User: The target is a PAS domain-containing protein, possibly just one domain of it. Its site spans a helix, loops and neighbouring strands, and the binder is an antibody Fv.

Target sequence: MTDINLKGGKLSIEQLNTIFETIPVEFDFVDENDIIRWSSANRHRLFKRTDADLGKHVLEVHPGHSQNHVKQVLHDMHSGDRDSISIMIKHHGQPVNIAFYALRDDQNKYLGCVEVTQDVSKQQAKGSFWRNIMQVLHKK

Starting Fv: VH: DVHLQESGPGLVKPSQSLSLTCYVTGYSISRFQRLTWIRQFPGNKLEWMGYILLSGVLVYNPSLKNRISITRDTSKNQFFLKLNSVTAEDTASYYCAASLRYGGRFMDYWGQGTTLTVSS VL: QIVLTQSPAIMSASPGEKVTLTCSASSTDDLLRIYWYQQKPGSSPKLWIYSTSNLASGVPARFSGSGSGTSYSLTISSLEAEDGASYFCHQHNIYGATFGGGTKLEIK

Predicted structure:
Amino acid sequence: MTDINLKGGKLSIEQLNTIFETIPVEFDFVDENDIIRWSSANRHRLFKRTDADLGKHVLEVHPGHSQNHVKQVLHDMHSGDRDSISIMIKHHGQPVNIAFYALRDDQNKYLGCVEVTQDVSKQQAKGSFWRNIMQVLHKK
Amino acid sequence: DVHLQESGPGLVKPSQSLSLTCYVTGYSISRFQRLTWIRQFPGNKLEWMGYILLSGVLVYNPSLKNRISITRDTSKNQFFLKLNSVTAEDTASYYCAASLRYGGRFMDYWGQGTTLTVSS
Amino acid sequence: QIVLTQSPAIMSASPGEKVTLTCSASSTDDLLRIYWYQQKPGSSPKLWIYSTSNLASGVPARFSGSGSGTSYSLTISSLEAEDGASYFCHQHNIYGATFGGGTKLEIK
């Protein structure tokens, strides 16, 4: 049994893998050379990634017209002009948020970028639910 | 305190090369994400010339691409501009700048500028 | 290259007035962000606003930046005498960087 010491505590490798398998958020990590090094192994992925994608340049999995968009985002993160960007898209009729975050160490060295993808339909429904509840409570 | 200062010859003859040095104190140039050269013409128009990223990637203004070279020397904490085949139209004030993003804030440090005249 | 256009080249206003400076981009790619620089005579340009709407350190709260697409602005909510300067918009992307021609703001 091998534990990994993290800021904030420690986890076994099995616990860490199970967290990423279970949560409804997808992660794709590229290193400082824009090479795909890790993707979360979610049980149900919106955007499938396989072990064959490891070691590829991130532009190889973003072909066509989106490639220049990804190029510009990565350039901005390397140059320090951008720490993050988020876009909302429709994917099979559902609202999906895709965000990119630059990762920098305590010395401000660029470690890479993580892409975070989430179906936010449940979050949108919860917001409407609470709004409706507050309106009912206010009428009393 | 971060400080940048340009240094160069002040006067250059047409067809020669202009060479400028940016002296940086207060911070290592190896920690800036971007090191940039900019010039300002008589009449106050600003022109971005080019930059070098921490990775070594160079980006040049296409109008200068065949004449410009930007380099750095981290051991001296300096970076350099060379512009070949100058004409009177290259007469300008030249600025160096260094940029980084830290803690969500963008920081952009400029030198005081140095005037360079191209004249016979 | 994205061309940035600032008009007018010279603008006059009195202390206390609301002033809006504009910057138009020739194109946009949904990633465009505008940086603003303030320059007083005899000094180098200073970063004033970055990433369209963020004030640089030490910039008074009366300044704001906004815009999207191809239309951007710098606004001074109540002009002060010290705000007289030239203001330049700026952008950079993978194809390089450009500056607008500037607007000189003169205090009456």

Where do they meet?

Expert: Mainly along the target's helix from His69 to Ser79, its loop from Gly80 to Asp83, and another loop at Asn108. Binder residues are labelled heavy or light and numbered sequentially along each chain; all others are the target's. Every structure and effect on binding here is a computed prediction, not a measurement. Each candidate is compared with the parent, the best design so far.

User: Judge the candidate with heavy Tyr51→Gln and heavy Arg101→His: does binding drop?

Expert: Yes, predicted binding drops sharply. In the parent, heavy Tyr51 in CDR-H2 hydrogen-bonds to His75, while heavy Arg101 in CDR-H3 forms a salt bridge with Asp83 and bonds to the Gly80 and Asp81 backbone. A shorter, mostly neutral histidine probably cannot do likewise, but the candidate has no reliable placement, and either replacement could be responsible.

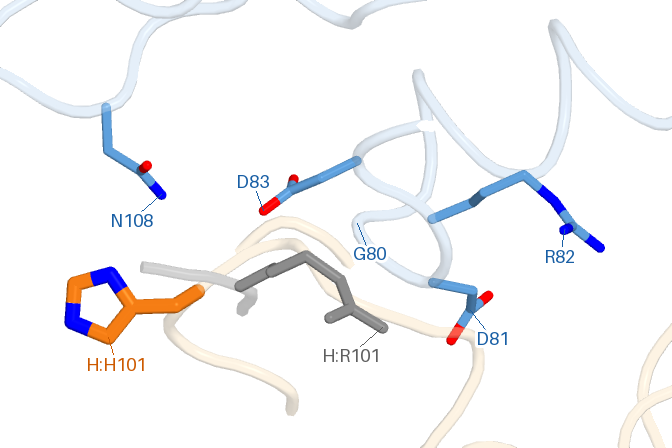
Heavy Arg101→His overlaid on the parent's pose, with the old side chain gray, the new one orange, and target Gly80 to Asp83 and Asn108 blue. These views use one predicted model apiece and draw its polar contacts as dashes; the text counts only contacts that most of the models share.

User: Do heavy Gly104→Lys and light Tyr35→Arg render the binder less effective?

Expert: No, it is predicted to be about equally effective, so the parent stays. Light Arg35 in CDR-L1 turns a glancing contact with Asp81 into a salt bridge. However, heavy Lys104 finds no lasting partner where glycine grazed Asp83, and heavy Arg101 loses its packing against Arg82. These effects may cancel.

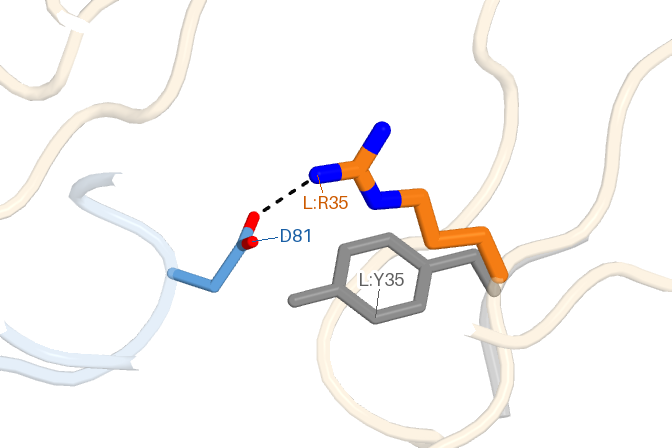
Light Tyr35→Arg beside target Asp81.

User: Are heavy Gln33→Ser and heavy Ser55→Asn expected to increase affinity?

Expert: Yes, an increase is expected, and both carry forward. Heavy Ser33 in CDR-H1 still rests against Ser79 but gives up glutamine's contacts with Gly80 and Asn108. Heavy Asn55 hydrogen-bonds to His78 from a previously idle position, and light Tyr35 settles against Asp81. The longer amide's reach may help, though neither replacement is tested alone.

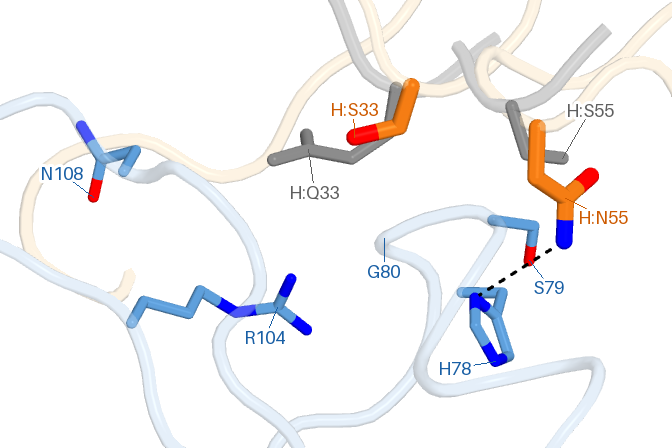
Heavy Gln33→Ser and heavy Ser55→Asn with target His78, Ser79, Gly80 and Asn108.

User: With light Leu31→Gln, light Arg33→Thr and light Tyr95→Leu, does the binder still hold on as well?

Expert: No, it is predicted to hold on far less well. In the parent, light Leu31 lies against His69, Gln72 and Val73, light Arg33 pairs with Asp76, and light Tyr95 hydrogen-bonds to Asn68. The replacements remove a hydrophobic side chain, a charge and a hydroxyl, respectively. No dependable complex emerges to show which matters most.

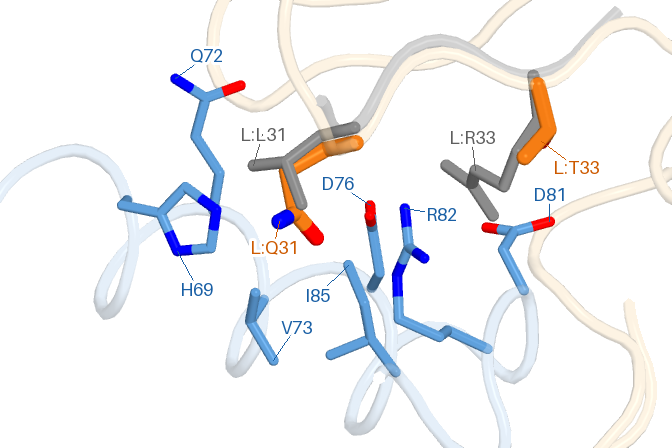
Light Leu31→Gln and light Arg33→Thr on the parent's pose, near target His69, Gln72, Val73, Asp76 and Arg82.

User: Which direction does binding move with heavy Arg34→Gln, light Arg33→Lys and light Tyr95→Asn?

Expert: Steeply downward, in the prediction. Glutamine cannot reproduce heavy Arg34's salt bridge to Asp81. Lysine keeps light Arg33's charge but lacks the forked tip that probably helps it reach both Asp76 and the Asp81 backbone, and light Asn95 may fall short of Asn68. These are inferences, since the candidate's position is uncertain.

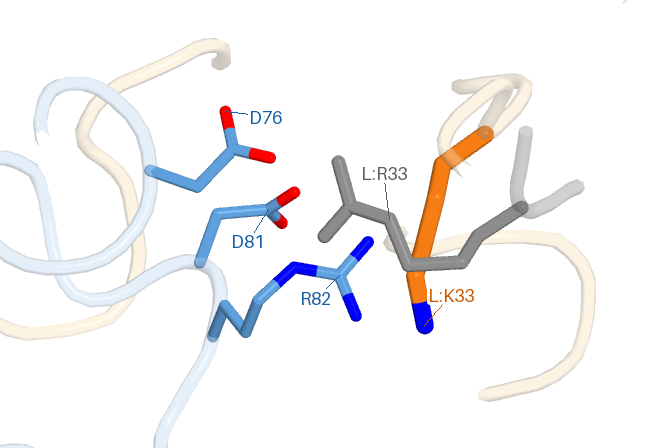
Light Arg33→Lys with target Asp76, Asp81 and Arg82.

User: Can the candidate with heavy Arg31→Lys, heavy Tyr102→Asn and light Tyr95→Arg out-bind the parent?

Expert: No, its computed binding falls far short. The parent's heavy Arg31 hydrogen-bonds to Gln107, heavy Tyr102 only brushes Asn108, and light Tyr95 bonds to Asn68; the new contacts cannot be assigned. Light Tyr95 is again replaced in a large loss, which suggests it matters without proving it.

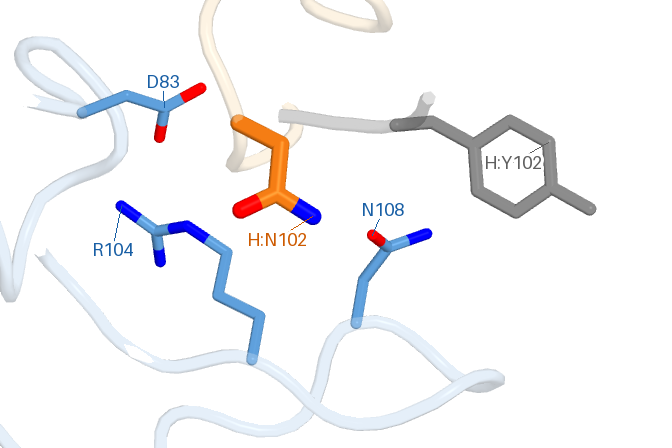
Heavy Tyr102→Asn on the parent's pose, near target Asp83, Arg104 and Asn108.

User: Judge heavy Tyr102→Lys alone: does binding drop?

Expert: No, predicted binding climbs, and the lysine joins the parent. Both side chains merely skim Asn108, so the contacts do not explain the gain. This CDR-H3 position evidently does not need an aromatic ring.

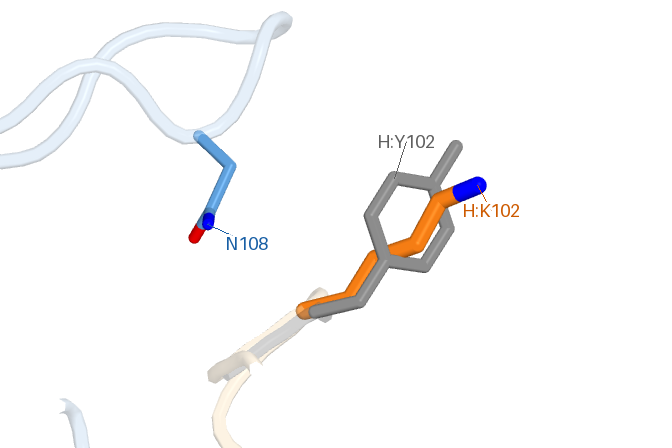
Heavy Tyr102→Lys beside target Asn108.

User: Do heavy Arg31→Asn and heavy Phe106→Asn make the binder less effective?

Expert: Yes, much less effective, as modelled. In the parent, heavy Arg31 leans on Gln107, and heavy Phe106 covers Gly80 and Asp81. Glycine leaves backbone exposed for a flat ring to lie on, and a small polar asparagine would probably cover it poorly. With no trustworthy pose, either replacement could be the cause.

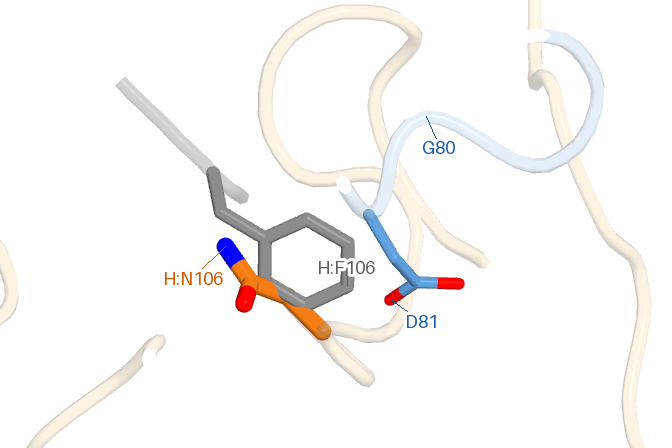
Heavy Phe106→Asn on the parent's pose, beside target Gly80 and Asp81.

User: Is heavy Arg101→Gly expected to increase affinity?

Expert: No, a large decrease is expected. The arginine pairs with Asp83, hydrogen-bonds to the Gly80 and Asp81 backbone, and packs along that loop and Arg104. Glycine leaves only faint contacts, and light Tyr35 also loses its bond to the Asp81 backbone. This lone replacement points to the long, charged side chain as an anchor, although added loop flexibility may contribute.

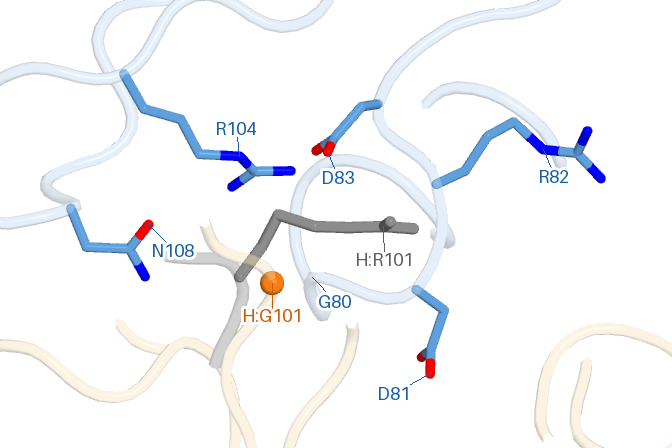
Heavy Arg101→Gly with target Gly80 to Asp83, Arg104 and Asn108.

User: With heavy Tyr51→Leu, heavy Phe106→Arg and light Asp30→Gln, does the binder hold on as well as before?

Expert: No, its predicted hold is far weaker. The parent's rings against His75 and Gly80 both disappear, along with the hydrogen bond to His75. Light Asp30 hardly reaches His69, so the heavy replacements are likelier causes, but the candidate cannot be placed firmly enough to tell.

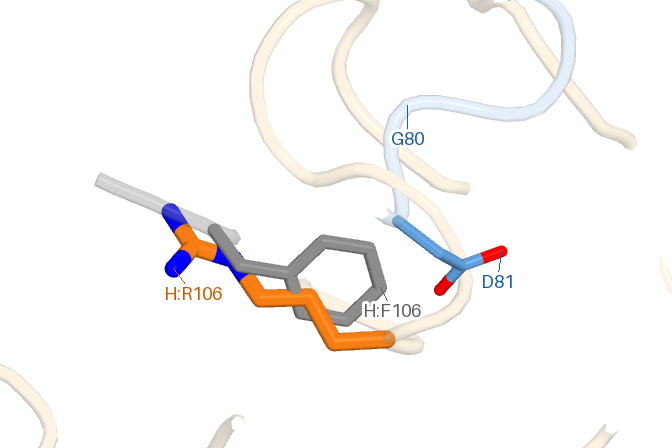
Heavy Phe106→Arg on the parent's pose, beside target Gly80 and Asp81.

User: Which way does binding move with heavy Tyr51→Trp?

Expert: Far downward, by the prediction. Tryptophan still lies against His75 but loses tyrosine's hydrogen bond, and heavy Arg101 comes away from Arg104. An aromatic ring alone therefore seems insufficient: the site probably favors tyrosine's hydroxyl, its smaller size, or both.

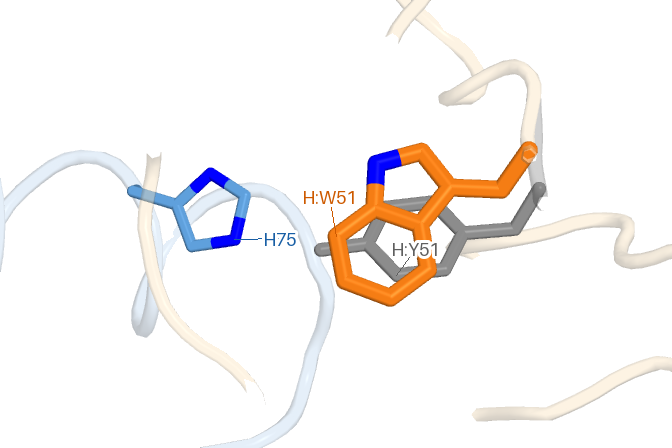
Heavy Tyr51→Trp beside target His75.

User: Can heavy Leu54→Tyr, light His92→Arg and light Ile94→Met together out-bind the parent?

Expert: Yes, by a wide predicted margin, and all three carry forward. Where leucine had no stable contact, heavy Tyr54 hydrogen-bonds to His78 and packs against it and Tyr110. In CDR-L3, light Arg92 exchanges histidine's hydrogen bond to Asp81 for a salt bridge. Light Met94 keeps the packing along Lys71, Gln72 and His75, and its backbone now bonds to Gln72.

Together these apparently outweigh heavy Asn55 losing its bond to His78 and heavy Phe106 its packing against Asp81, though no single replacement can take the credit.

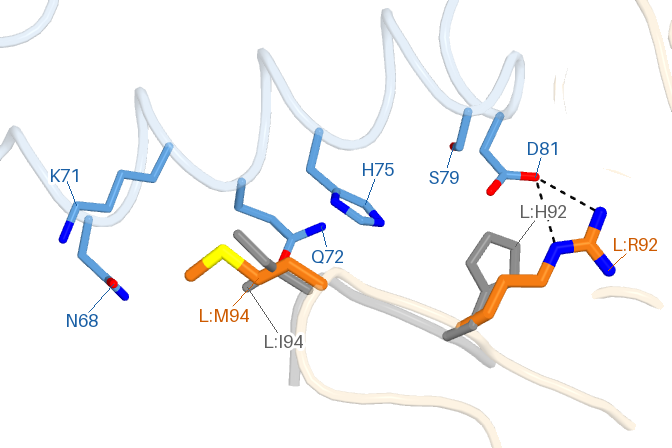
Light Ile94→Met and light His92→Arg with target Lys71, Gln72, His75 and Asp81.

User: Judge heavy Arg34→Ser with light Ser51→Thr: does binding drop?

Expert: No, predicted binding holds roughly steady, and the parent stays. Heavy Ser34 gives up the Asp81 salt bridge and just grazes Ser79, while light Thr51 in CDR-L2 remains marginal to Asp81. Light Arg92 also pairs with that aspartate, which may make a second positive partner dispensable.

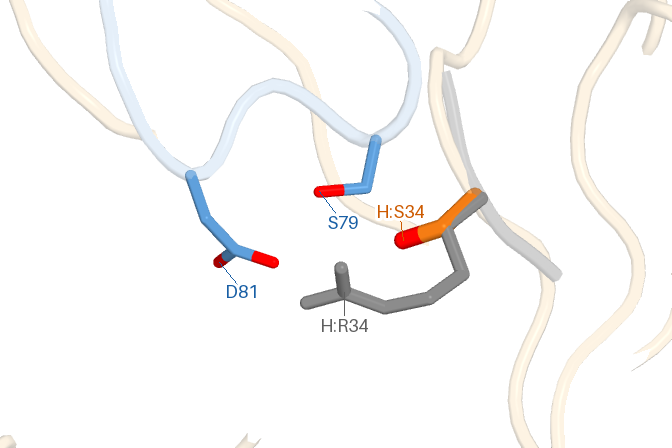
Heavy Arg34→Ser with target Ser79 and Asp81.

User: Do heavy Ser33→Gln, heavy Tyr54→Gly and light Met94→Tyr render the binder less effective?

Expert: Yes, it is predicted to be far less effective. Heavy Gly54 abandons His78 and Tyr110, and light Tyr94 keeps its helix packing but loses the backbone bond to Gln72. Heavy Gln33 touches more of the target than serine does, without rescuing the candidate. The missing ring is a plausible cause, though not an isolated one.

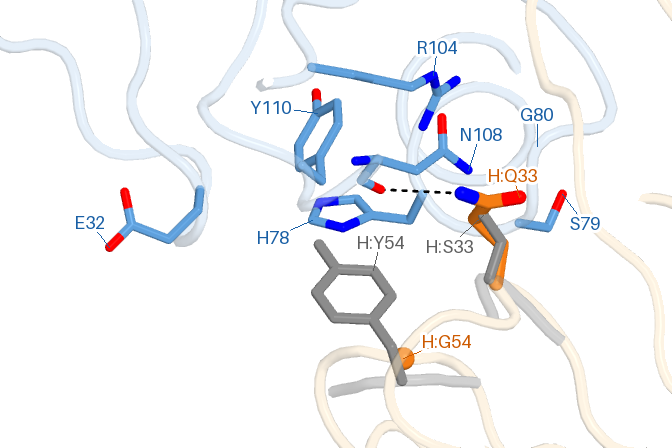
Heavy Ser33→Gln and heavy Tyr54→Gly with target His78, Ser79, Gly80, Asn108 and Tyr110.

User: Are heavy Leu53→Thr, heavy Tyr54→Gln and light Arg92→Lys expected to raise affinity?

Expert: No, a decrease is expected. Heavy Thr53 keeps Ser79 but loses His78. Heavy Gln54 trades the ring's contacts for hydrogen bonds to the Asn108 and Tyr110 backbone. Since light Lys92 preserves the Asp81 salt bridge, thinner packing around His78 seems the likelier explanation.

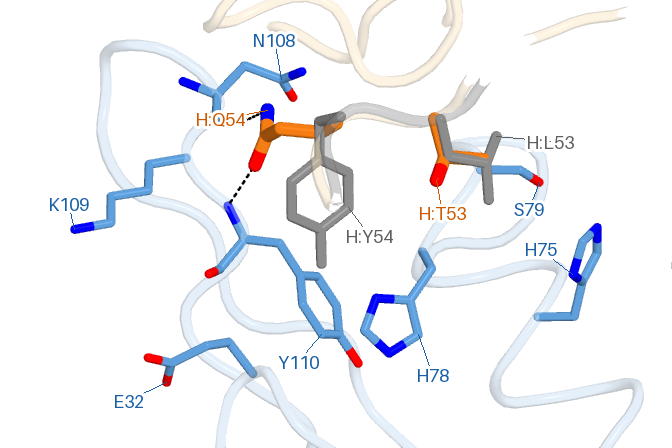
Heavy Tyr54→Gln and heavy Leu53→Thr with target His78, Ser79, Asn108 and Tyr110.

User: With heavy Tyr54→Arg, heavy Phe106→Tyr and light Asn93→Arg, does the binder still hold on as well?

Expert: No, it is modelled to hold on less well. Heavy Arg54 leaves His78 and Tyr110, bonding to the Gln107 and Asn108 backbone and lying against Lys109. Heavy Tyr106 still covers Gly80, and light Arg93 stays at the fringe of Gln72 and His75. Again, new polar contacts seem a poor substitute for the ring's fit.

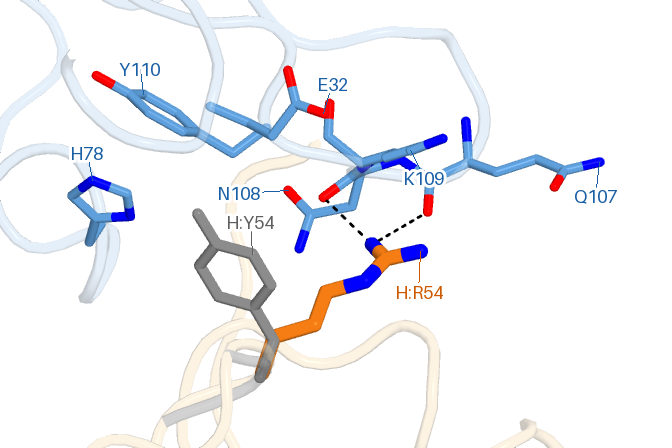
Heavy Tyr54→Arg with target His78 and Gln107 to Tyr110.

User: Which design comes out best overall?

Expert: The one carrying heavy Gln33→Ser, heavy Leu54→Tyr, heavy Ser55→Asn, heavy Tyr102→Lys, light His92→Arg and light Ile94→Met. It is predicted to bind far better than the start, with a confidently modelled interface.

Final Fv: VH: DVHLQESGPGLVKPSQSLSLTCYVTGYSISRFSRLTWIRQFPGNKLEWMGYILYNGVLVYNPSLKNRISITRDTSKNQFFLKLNSVTAEDTASYYCAASLRKGGRFMDYWGQGTTLTVSS VL: QIVLTQSPAIMSASPGEKVTLTCSASSTDDLLRIYWYQQKPGSSPKLWIYSTSNLASGVPARFSGSGSGTSYSLTISSLEAEDGASYFCHQRNMYGATFGGGTKLEIK

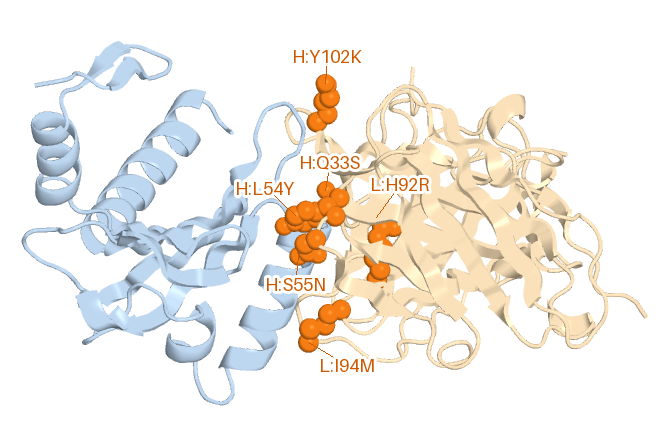
The final complex, with the target pale blue, the binder pale orange and side chains that differ from the start as orange spheres.

User: What does this target want from a binder?

Expert: The predictions most clearly favor heavy Arg101, gripping Asp83 and the adjoining backbone, and heavy Tyr51, hydrogen-bonding to His75. Replacing either alone is very costly. Heavy Lys102 also beats tyrosine on its own, for unclear reasons.

Evidence from combined replacements favors a hydrogen-bonding ring at heavy 54 against His78 and Tyr110, leucine beside it at heavy 53, a ring at heavy 106 over Gly80, and a positive charge at light 92 facing Asp81. Along the helix, it supports hydrophobic light Leu31 and light Met94, with light Tyr95 reaching Asn68, while light Arg33 holds the Asp81 backbone.

The predictions argue against shortening the anchoring arginine, enlarging the ring at His75, or trading well-packed rings for flexible polar side chains. Extra salt bridges to Asp81 bring no assured gain.